Student: The starting design is a 70-residue minibinder against a glycyl-tRNA synthetase from Cytophagales.

Target sequence: MKKIVLFSMVMFFMAVLESQAQISAGVYRLSSATFASIGTDPDNQMFGEARVSTGRNVGIEGTFGYNFVRRDEVNFYSGFHLGTDGGDPGFYLGVPLGVLVKPFASKNFGFLMEASPIFPTERRNFFRAGIGLKYTFR

Starting binder: SEEEEEELEKMRERLEEALEVFIAALRAAAEFWNGDGDSKEEVEEEIEEMRENLPEMEELLAVLYKLENQ

Predicted starting complex, target first:
């Protein structure tokens, strides 16, 4: 009973936010894992993504980005990751450094290059890096 | 057309330049975080993989260019 009310409140809040925002989707190969993502407009000063990954194990990640350089053709960003994967009982934090190359005037397509030190709670730190494609619905 | 091929080639060059700038930034960050050999080796392995993927990224750029100009 109360779960329906909570779900309805969450859906209403999301609908209000969605009425103002563009949505992006992406596919990235970061080290040995493939991520699929949905997020906000990556051309905003601050943006966010929800990512799911495949590889050895299925993972979920939230990524926050801050574009410290925004130009017509290219953005440079940093931010943080918070995530988990099924092969690790804990979670991980990360600090991305990334570039989004926007070759077209529409800025709908973007080529992403991202590298992150990853700090897991239950295993050794490691670097993750790779490239991907992102599309922003406008 | 000749104009489309020239425009696409300029886009390829920009993509390549962006990758080189990113690689330079990544190397600088790796030196700042940790100067030991393990961290730097890990970063160089990731850089090599990104370079190996560049031709596929440029092929994708060409396909997307055609779609954008239809």
């Amino acid at each position: 009973m109360k779960k329906i009310v909570l779900f309805s409140m969450v859906m209403f809040f999301m609908a209000v936010l969605e009425s103002q925002a563009q949505i992006s989707a992406g596919v990235y190969r970061l080290s040995s894992a493939t991520f699929a993502s949905i997020g906000t407009d990556p051309d905003n000063q601050m943006f966010g993504e929800a990512r799911v990954s495949t590889g050895r194990n299925v993972g979920i990640e939230g990524t926050f980005g801050y574009n410290f350089v925004r130009r017509d053709e290219v953005n440079f960003y940093s931010g943080f990751h918070l995530g988990t994967d099924g092969g690790d009982p804990g979670f991980y934090l990360g600090v991305p450094l990334g570039v989004l190359v926007k070759p077209f005037a529409s800025k709908n397509f973007g080529f992403l290059m991202e590298a992150s030190p990853i700090f897991p709670t239950e295993r050794r730190n490691f670097f993750r890096a790779g490239i991907g494609l992102k599309y922003t619905f406008r | 057309s000749e104009e489309e091929e020239e425009e696409l080639e300029k886009m390829r060059e920009r993509l390549e330049e962006a990758l080189e700038v990113f690689i330079a930034a990544l190397r600088a960050a790796a030196e700042f975080w940790n100067g030991d050999g393990d961290s730097k080796e890990e970063v160089e392995e990731e850089i090599e993989e990104m370079r190996e993927n560049l031709p596929e990224m440029e092929e994708l750029l060409a396909v997307l260019y055609k779609l954008e100009n239809q």

How does it sit?

Tutor: Its two helices lie across the target's largely hydrophobic strands. On helix 1, L15 meets target V101 and F111, and F22 covers the area around target M113. On helix 2, M57, L60, L61 and L64 gather around target F111. All structures and outcomes here are computed predictions about the interface, not measurements.

Student: I'll call the best design so far the reference. Its L60 touches target F111 and L133. What happens to binding with L60->I?

Tutor: Predicted binding deteriorates sharply, and the candidate has no reliable placement. Isoleucine branches nearer the backbone, which may fit poorly here.

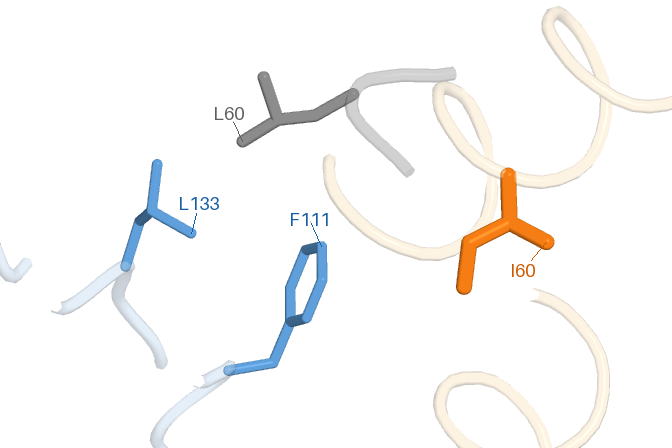
L60->I overlaid on the reference pose near target F111 and L133, with the old side chain gray, the new orange and target residues blue. The close-ups each come from a single predicted structure, whose polar contacts are dashed; the discussion ignores those that don't recur across predictions.

Student: Binder L61 rests against target P103, F104 and F111. If built, would L61->M beat the reference?

Tutor: Probably not; it is predicted to fall far short. No dependable pose emerges, so I can only suggest that flexible methionine fills this spot less well than leucine.

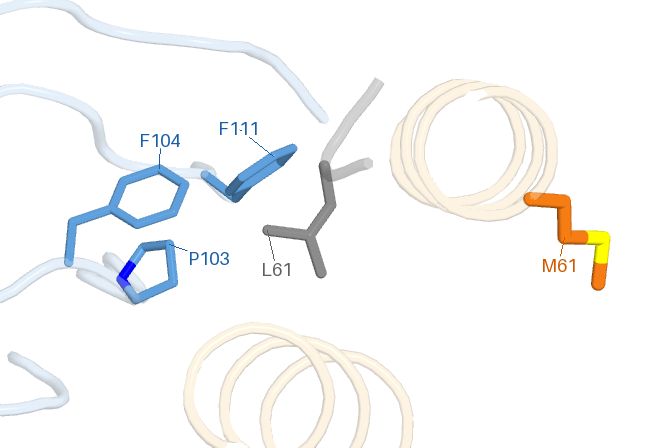
L61->M overlaid on the reference pose, beside target P103, F104 and F111.

Student: Binder A18 grazes target V101 and M113, W33 meets target P117 and F127, and E42 touches target F126 and hydrogen-bonds to the F127 backbone. Does binding survive A18->L, W33->M and E42->M together?

Tutor: No, it is expected to weaken greatly, and the placement becomes uncertain. Losing both a ring and a hydrogen bond near target F127 could matter, but no single edit can be blamed.

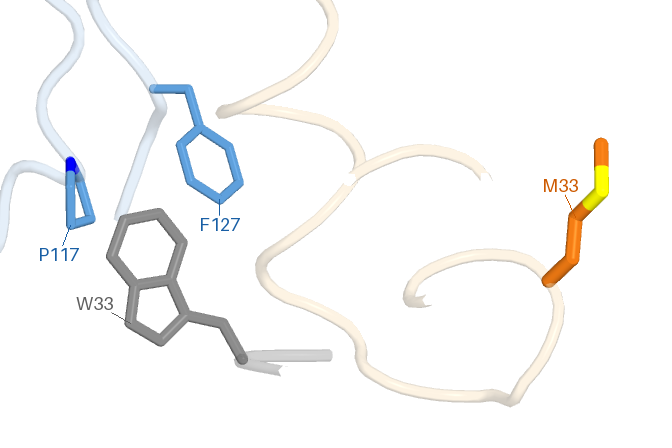
W33->M overlaid on the reference pose, beside target P117 and F127.

Student: What does L15->I do, where the binder leans on target V101 and F111?

Tutor: Predicted binding improves, making this candidate the reference. I15 keeps target F111 and the pose shifts. Binder L8 gains target F104, A18 gains target M113, and R14 hydrogen-bonds to the target's P103 backbone, while contacts with target F76, L97 and A115 go. The altered branching may seat the helix better.

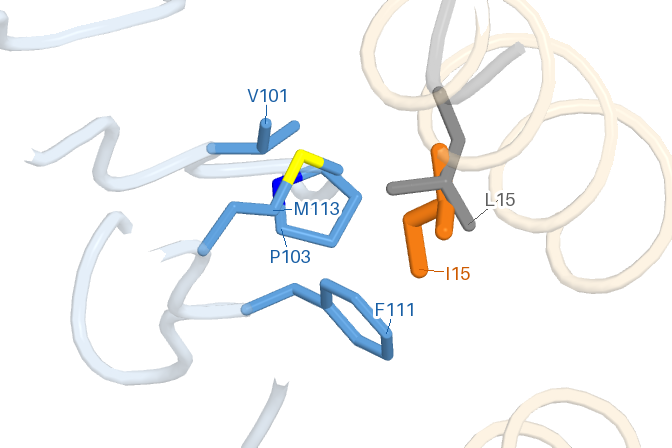
L15->I among target V101, P103, F111 and M113.

Student: Alongside those R14 and A18 contacts, binder L64 now touches target F109. Would a candidate with R14->H, A18->R and L64->R beat the reference?

Tutor: Probably not; its predicted binding is far worse, with no trustworthy pose. Putting charged arginines against hydrophobic surface is a plausible cause, though the edits aren't separated.

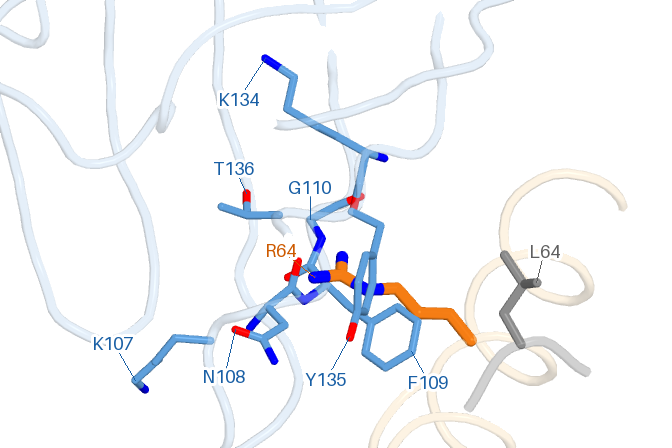
L64->R overlaid on the reference pose, near target N108, F109 and Y135.

Student: Binder E42 lies against target F127 and bonds to its backbone. Does binding survive E42->L?

Tutor: Yes, intact in the prediction, though a tie leaves the reference unchanged. L42 makes no lasting contact, and binder V43 also leaves target F127, so that hydrogen bond appears dispensable.

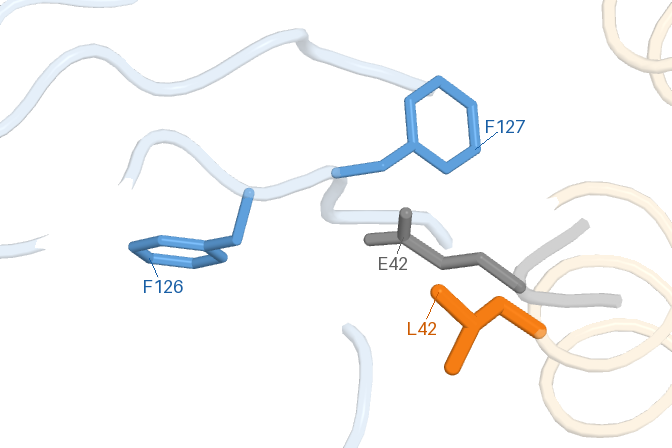
E42->L beside target F126 and F127.

Student: What happens with R14->L, which removes the binder's hydrogen bond to target P103?

Tutor: Binding is predicted to stay level. L14 nestles against target E73, V101 and P103, while binder N53 loses target R29. The new packing may offset what is lost.

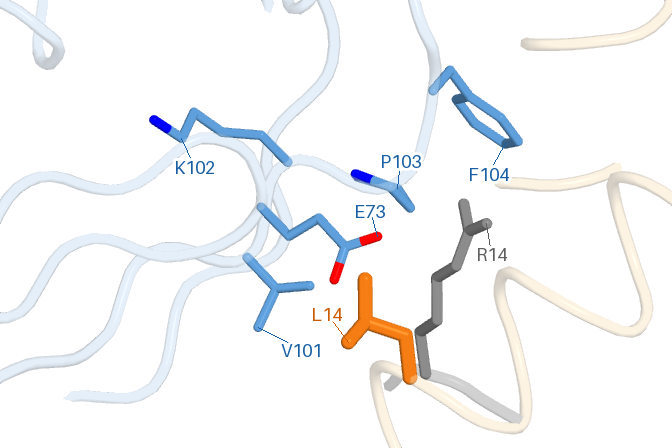
R14->L near target E73, V101 and P103.

Student: In the reference, N53 on helix 2 touches target R29 and I131. Would N53->E bind better?

Tutor: Probably not; they are predicted to be even. E53 forms a salt bridge with target R29 but lets go of I131, possibly an equal trade.

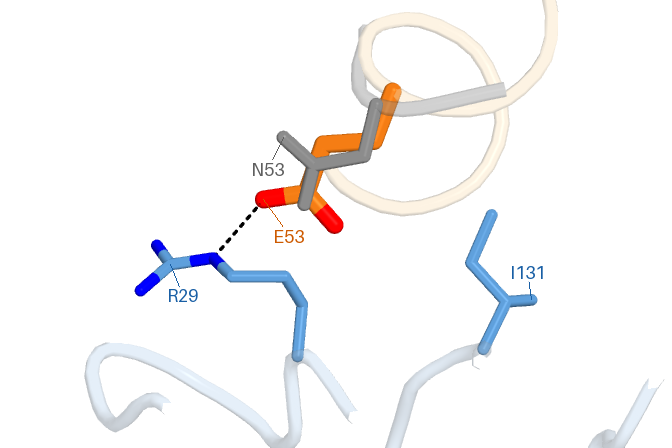
N53->E beside target R29 and I131.

Student: Binder R14 bonds to target P103, L19 touches target M113, and E58 has no stable partner. Does binding survive R14->L, L19->F and E58->M?

Tutor: Yes, and it is predicted to improve, so this becomes the reference. L14 meets target E73, V101 and P103, F19 keeps target M113, and M58 reaches target F111. Elsewhere the binder adds packing at target V101, A115 and A129 and loses some at R29 and I131. Since R14->L alone is neutral, the gain may come from the other hydrophobic edits or from the combination.

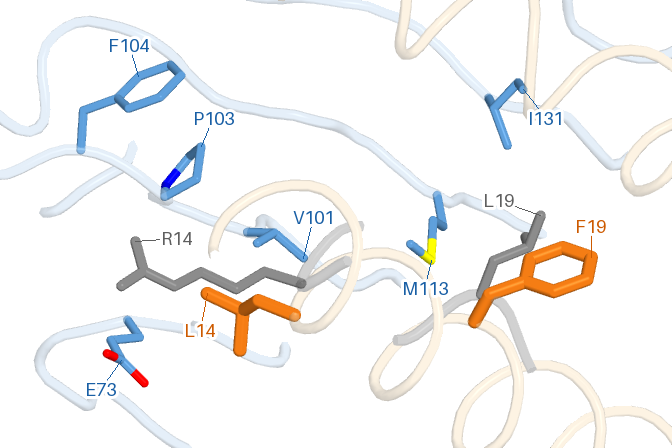
R14->L and L19->F near target E73, V101, P103 and M113.

Student: Binder F19 touches target M113, F22 spans target V99 and M113 through A115, and L60 meets target L133. What happens with F19->W, F22->S and L60->Y?

Tutor: Modelled binding deteriorates severely. W19 retains target M113, but S22 and Y60 only brush the target, and binder A18 and E42 lose their contacts. Replacing a broad ring with small, polar serine probably leaves a gap, though the other edits may contribute.

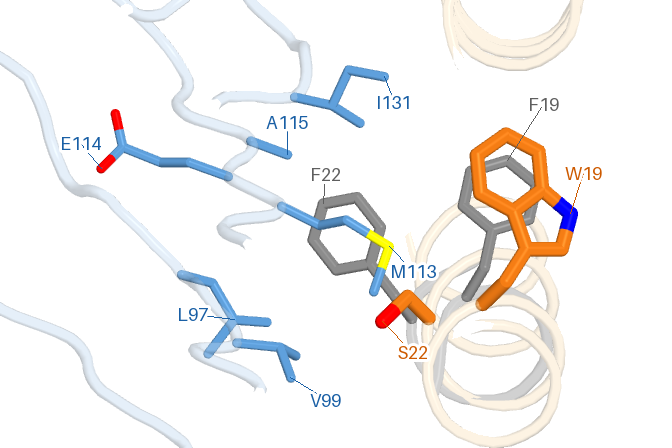
F22->S and F19->W near target V99, M113 and A115.

Student: Binder M57 lies across target F111, I131, G132 and L133. Would M57->Y outdo the reference?

Tutor: Probably not; the prediction is a tie. Y57 keeps all of these except target L133, suggesting that a ring can cover this patch about as well.

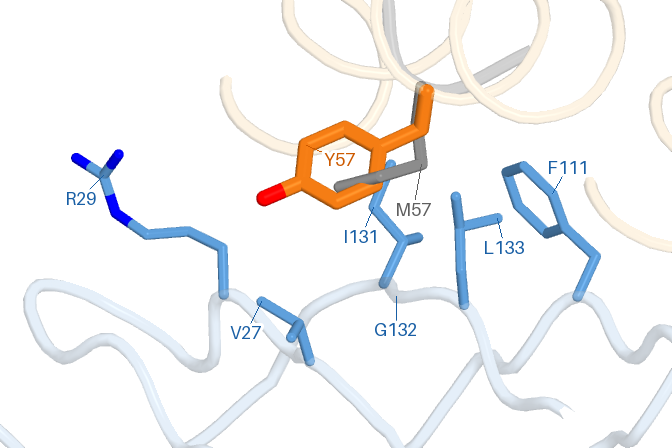
M57->Y among target F111, I131, G132 and L133.

Student: S39, on helix 2, just grazes target F127. Does binding hold up with S39->W?

Tutor: Yes, it is expected to be unchanged. W39 settles against target F127, but the added contact brings no evident benefit.

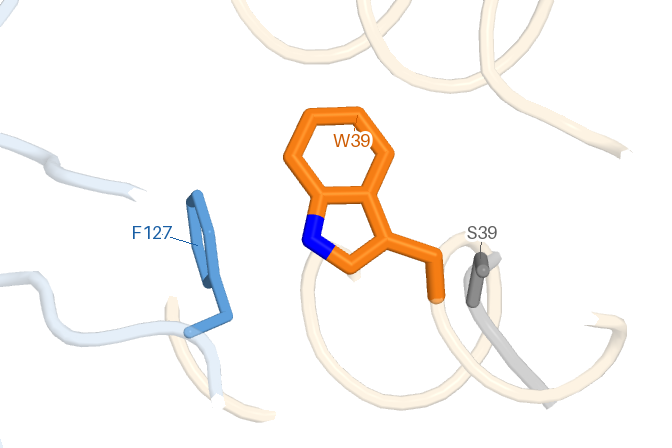
S39->W beside target F127.

Student: E3, early in helix 1, has no lasting target contact. What does E3->Q do?

Tutor: Predicted binding stays level. Q3 finds no partner either, so this charge probably matters little to the interface.

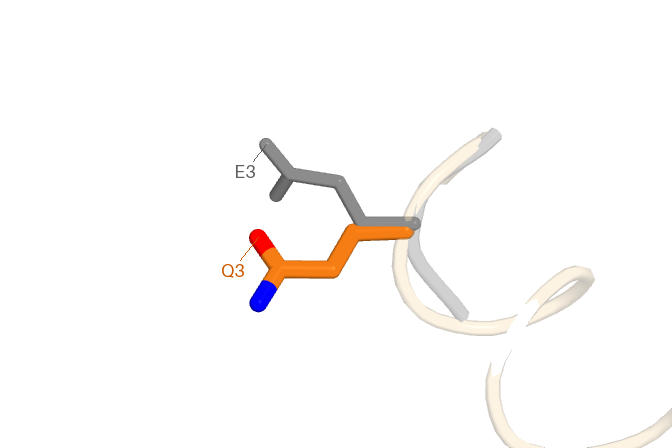
E3->Q, with no target residue near enough to draw.

Student: Binder I23 also lacks a regular partner. Would I23->A beat the reference?

Tutor: Probably not; they are computed to be even. A23 stays off the target, and binder A18 loses target M113 at no apparent cost. Bulk seems unnecessary here.

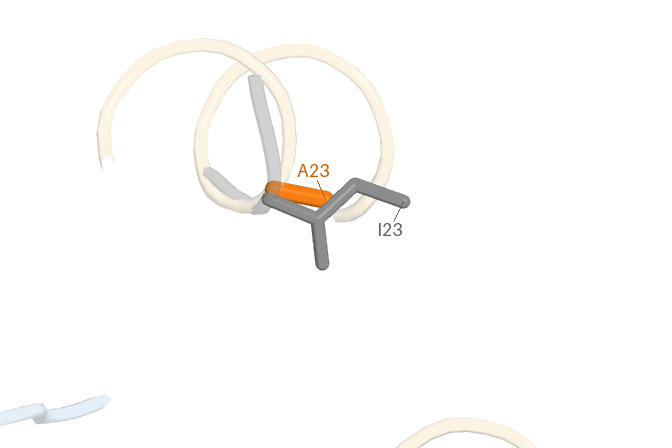
I23->A, with no target residue close enough to show.

Student: Binder E4 has no steady partner, A18 touches target M113, and S39 skims target F127. Does binding survive E4->V, A18->L and S39->W?

Tutor: Yes, it is predicted to hold level. V4 remains free, L18 moves to target V74 and V101, and W39 meets target P117, F126 and F127. Binder E7 and Y65 gain target F104 and F109, respectively. The contacts don't explain why nothing improves.

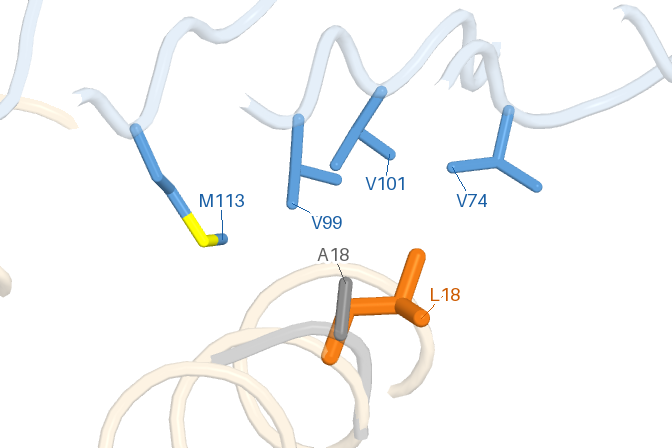
A18->L near target V74, V99, V101 and M113.

Student: Binder I15 sits against target V101 and F111. What happens with I15->E?

Tutor: Predicted binding drops steeply. E15 still touches both, but binder A18 loses target M113 and M58 loses target F111. Burying a charge against nonpolar side chains is the likely cost.

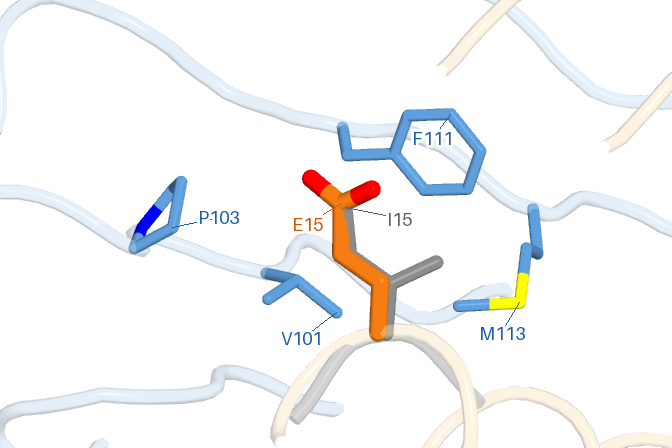
I15->E among target V101, P103, F111 and M113.

Student: A29, on helix 1, makes no consistent contact. Would A29->I bind better than the reference?

Tutor: Probably not; expect them to be even. I29 only just reaches target L97, presumably too lightly to matter.

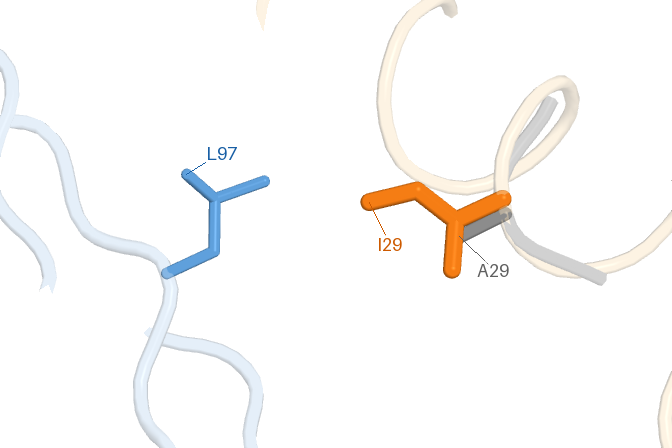
A29->I beside target L97.

Student: Binder E68 touches target F109 and Y135, hydrogen-bonding to the latter. Does binding survive E68->A?

Tutor: Yes, it is predicted to stay intact. A68 keeps target F109 and loses Y135. A hydrogen bond near the helix end may add little because water competes for it.

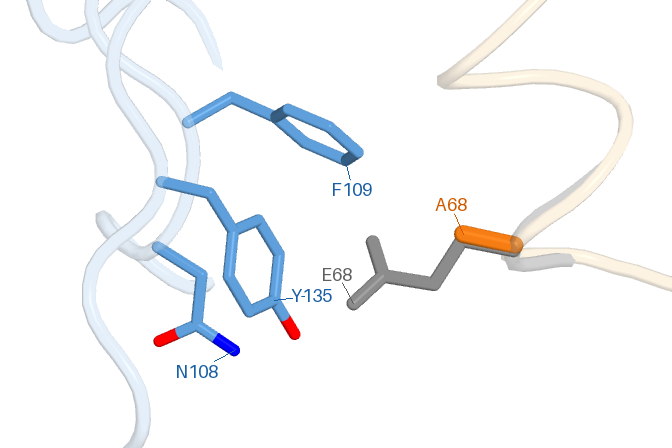
E68->A near target N108, F109 and Y135.

Student: Which design comes out best overall?

Tutor: The one carrying L15->I, R14->L, L19->F and E58->M. Its predicted binding is far better than the starting design's, with a confidently modelled interface.

Final binder: SEEEEEELEKMRELIEEAFEVFIAALRAAAEFWNGDGDSKEEVEEEIEEMRENLPEMMELLAVLYKLENQ

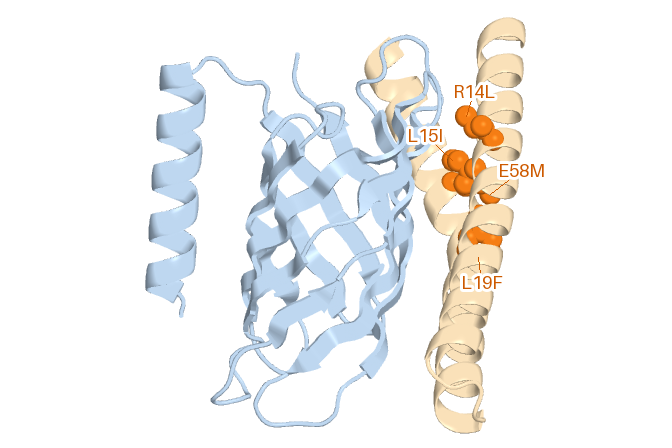
The final complex, with the target pale blue, the binder pale orange and side chains that differ from the start as orange spheres.

Student: So what does this target want from a binder?

Tutor: The predictions favor well-fitted hydrophobic side chains over target V101, F111, M113, I131 and L133 and the loop at P103 and F104. On helix 1, that means isoleucine at 15 and probably phenylalanine at 22. Binder L14, F19 and M58 are favored as a group. On helix 2, keep leucine at 60 and 61, where even similar residues fare badly in the starting design, while 57 accepts methionine or tyrosine.

The predictions disfavor a buried charge at binder 15. Less certainly, because the edits come in groups, they disfavor arginine at 18 or 64 and serine at 22. Polar contacts from binder 42, 53 and 68, and extra bulk at 29 or 39, make little predicted difference, so shape and nonpolar character in the central patch come first.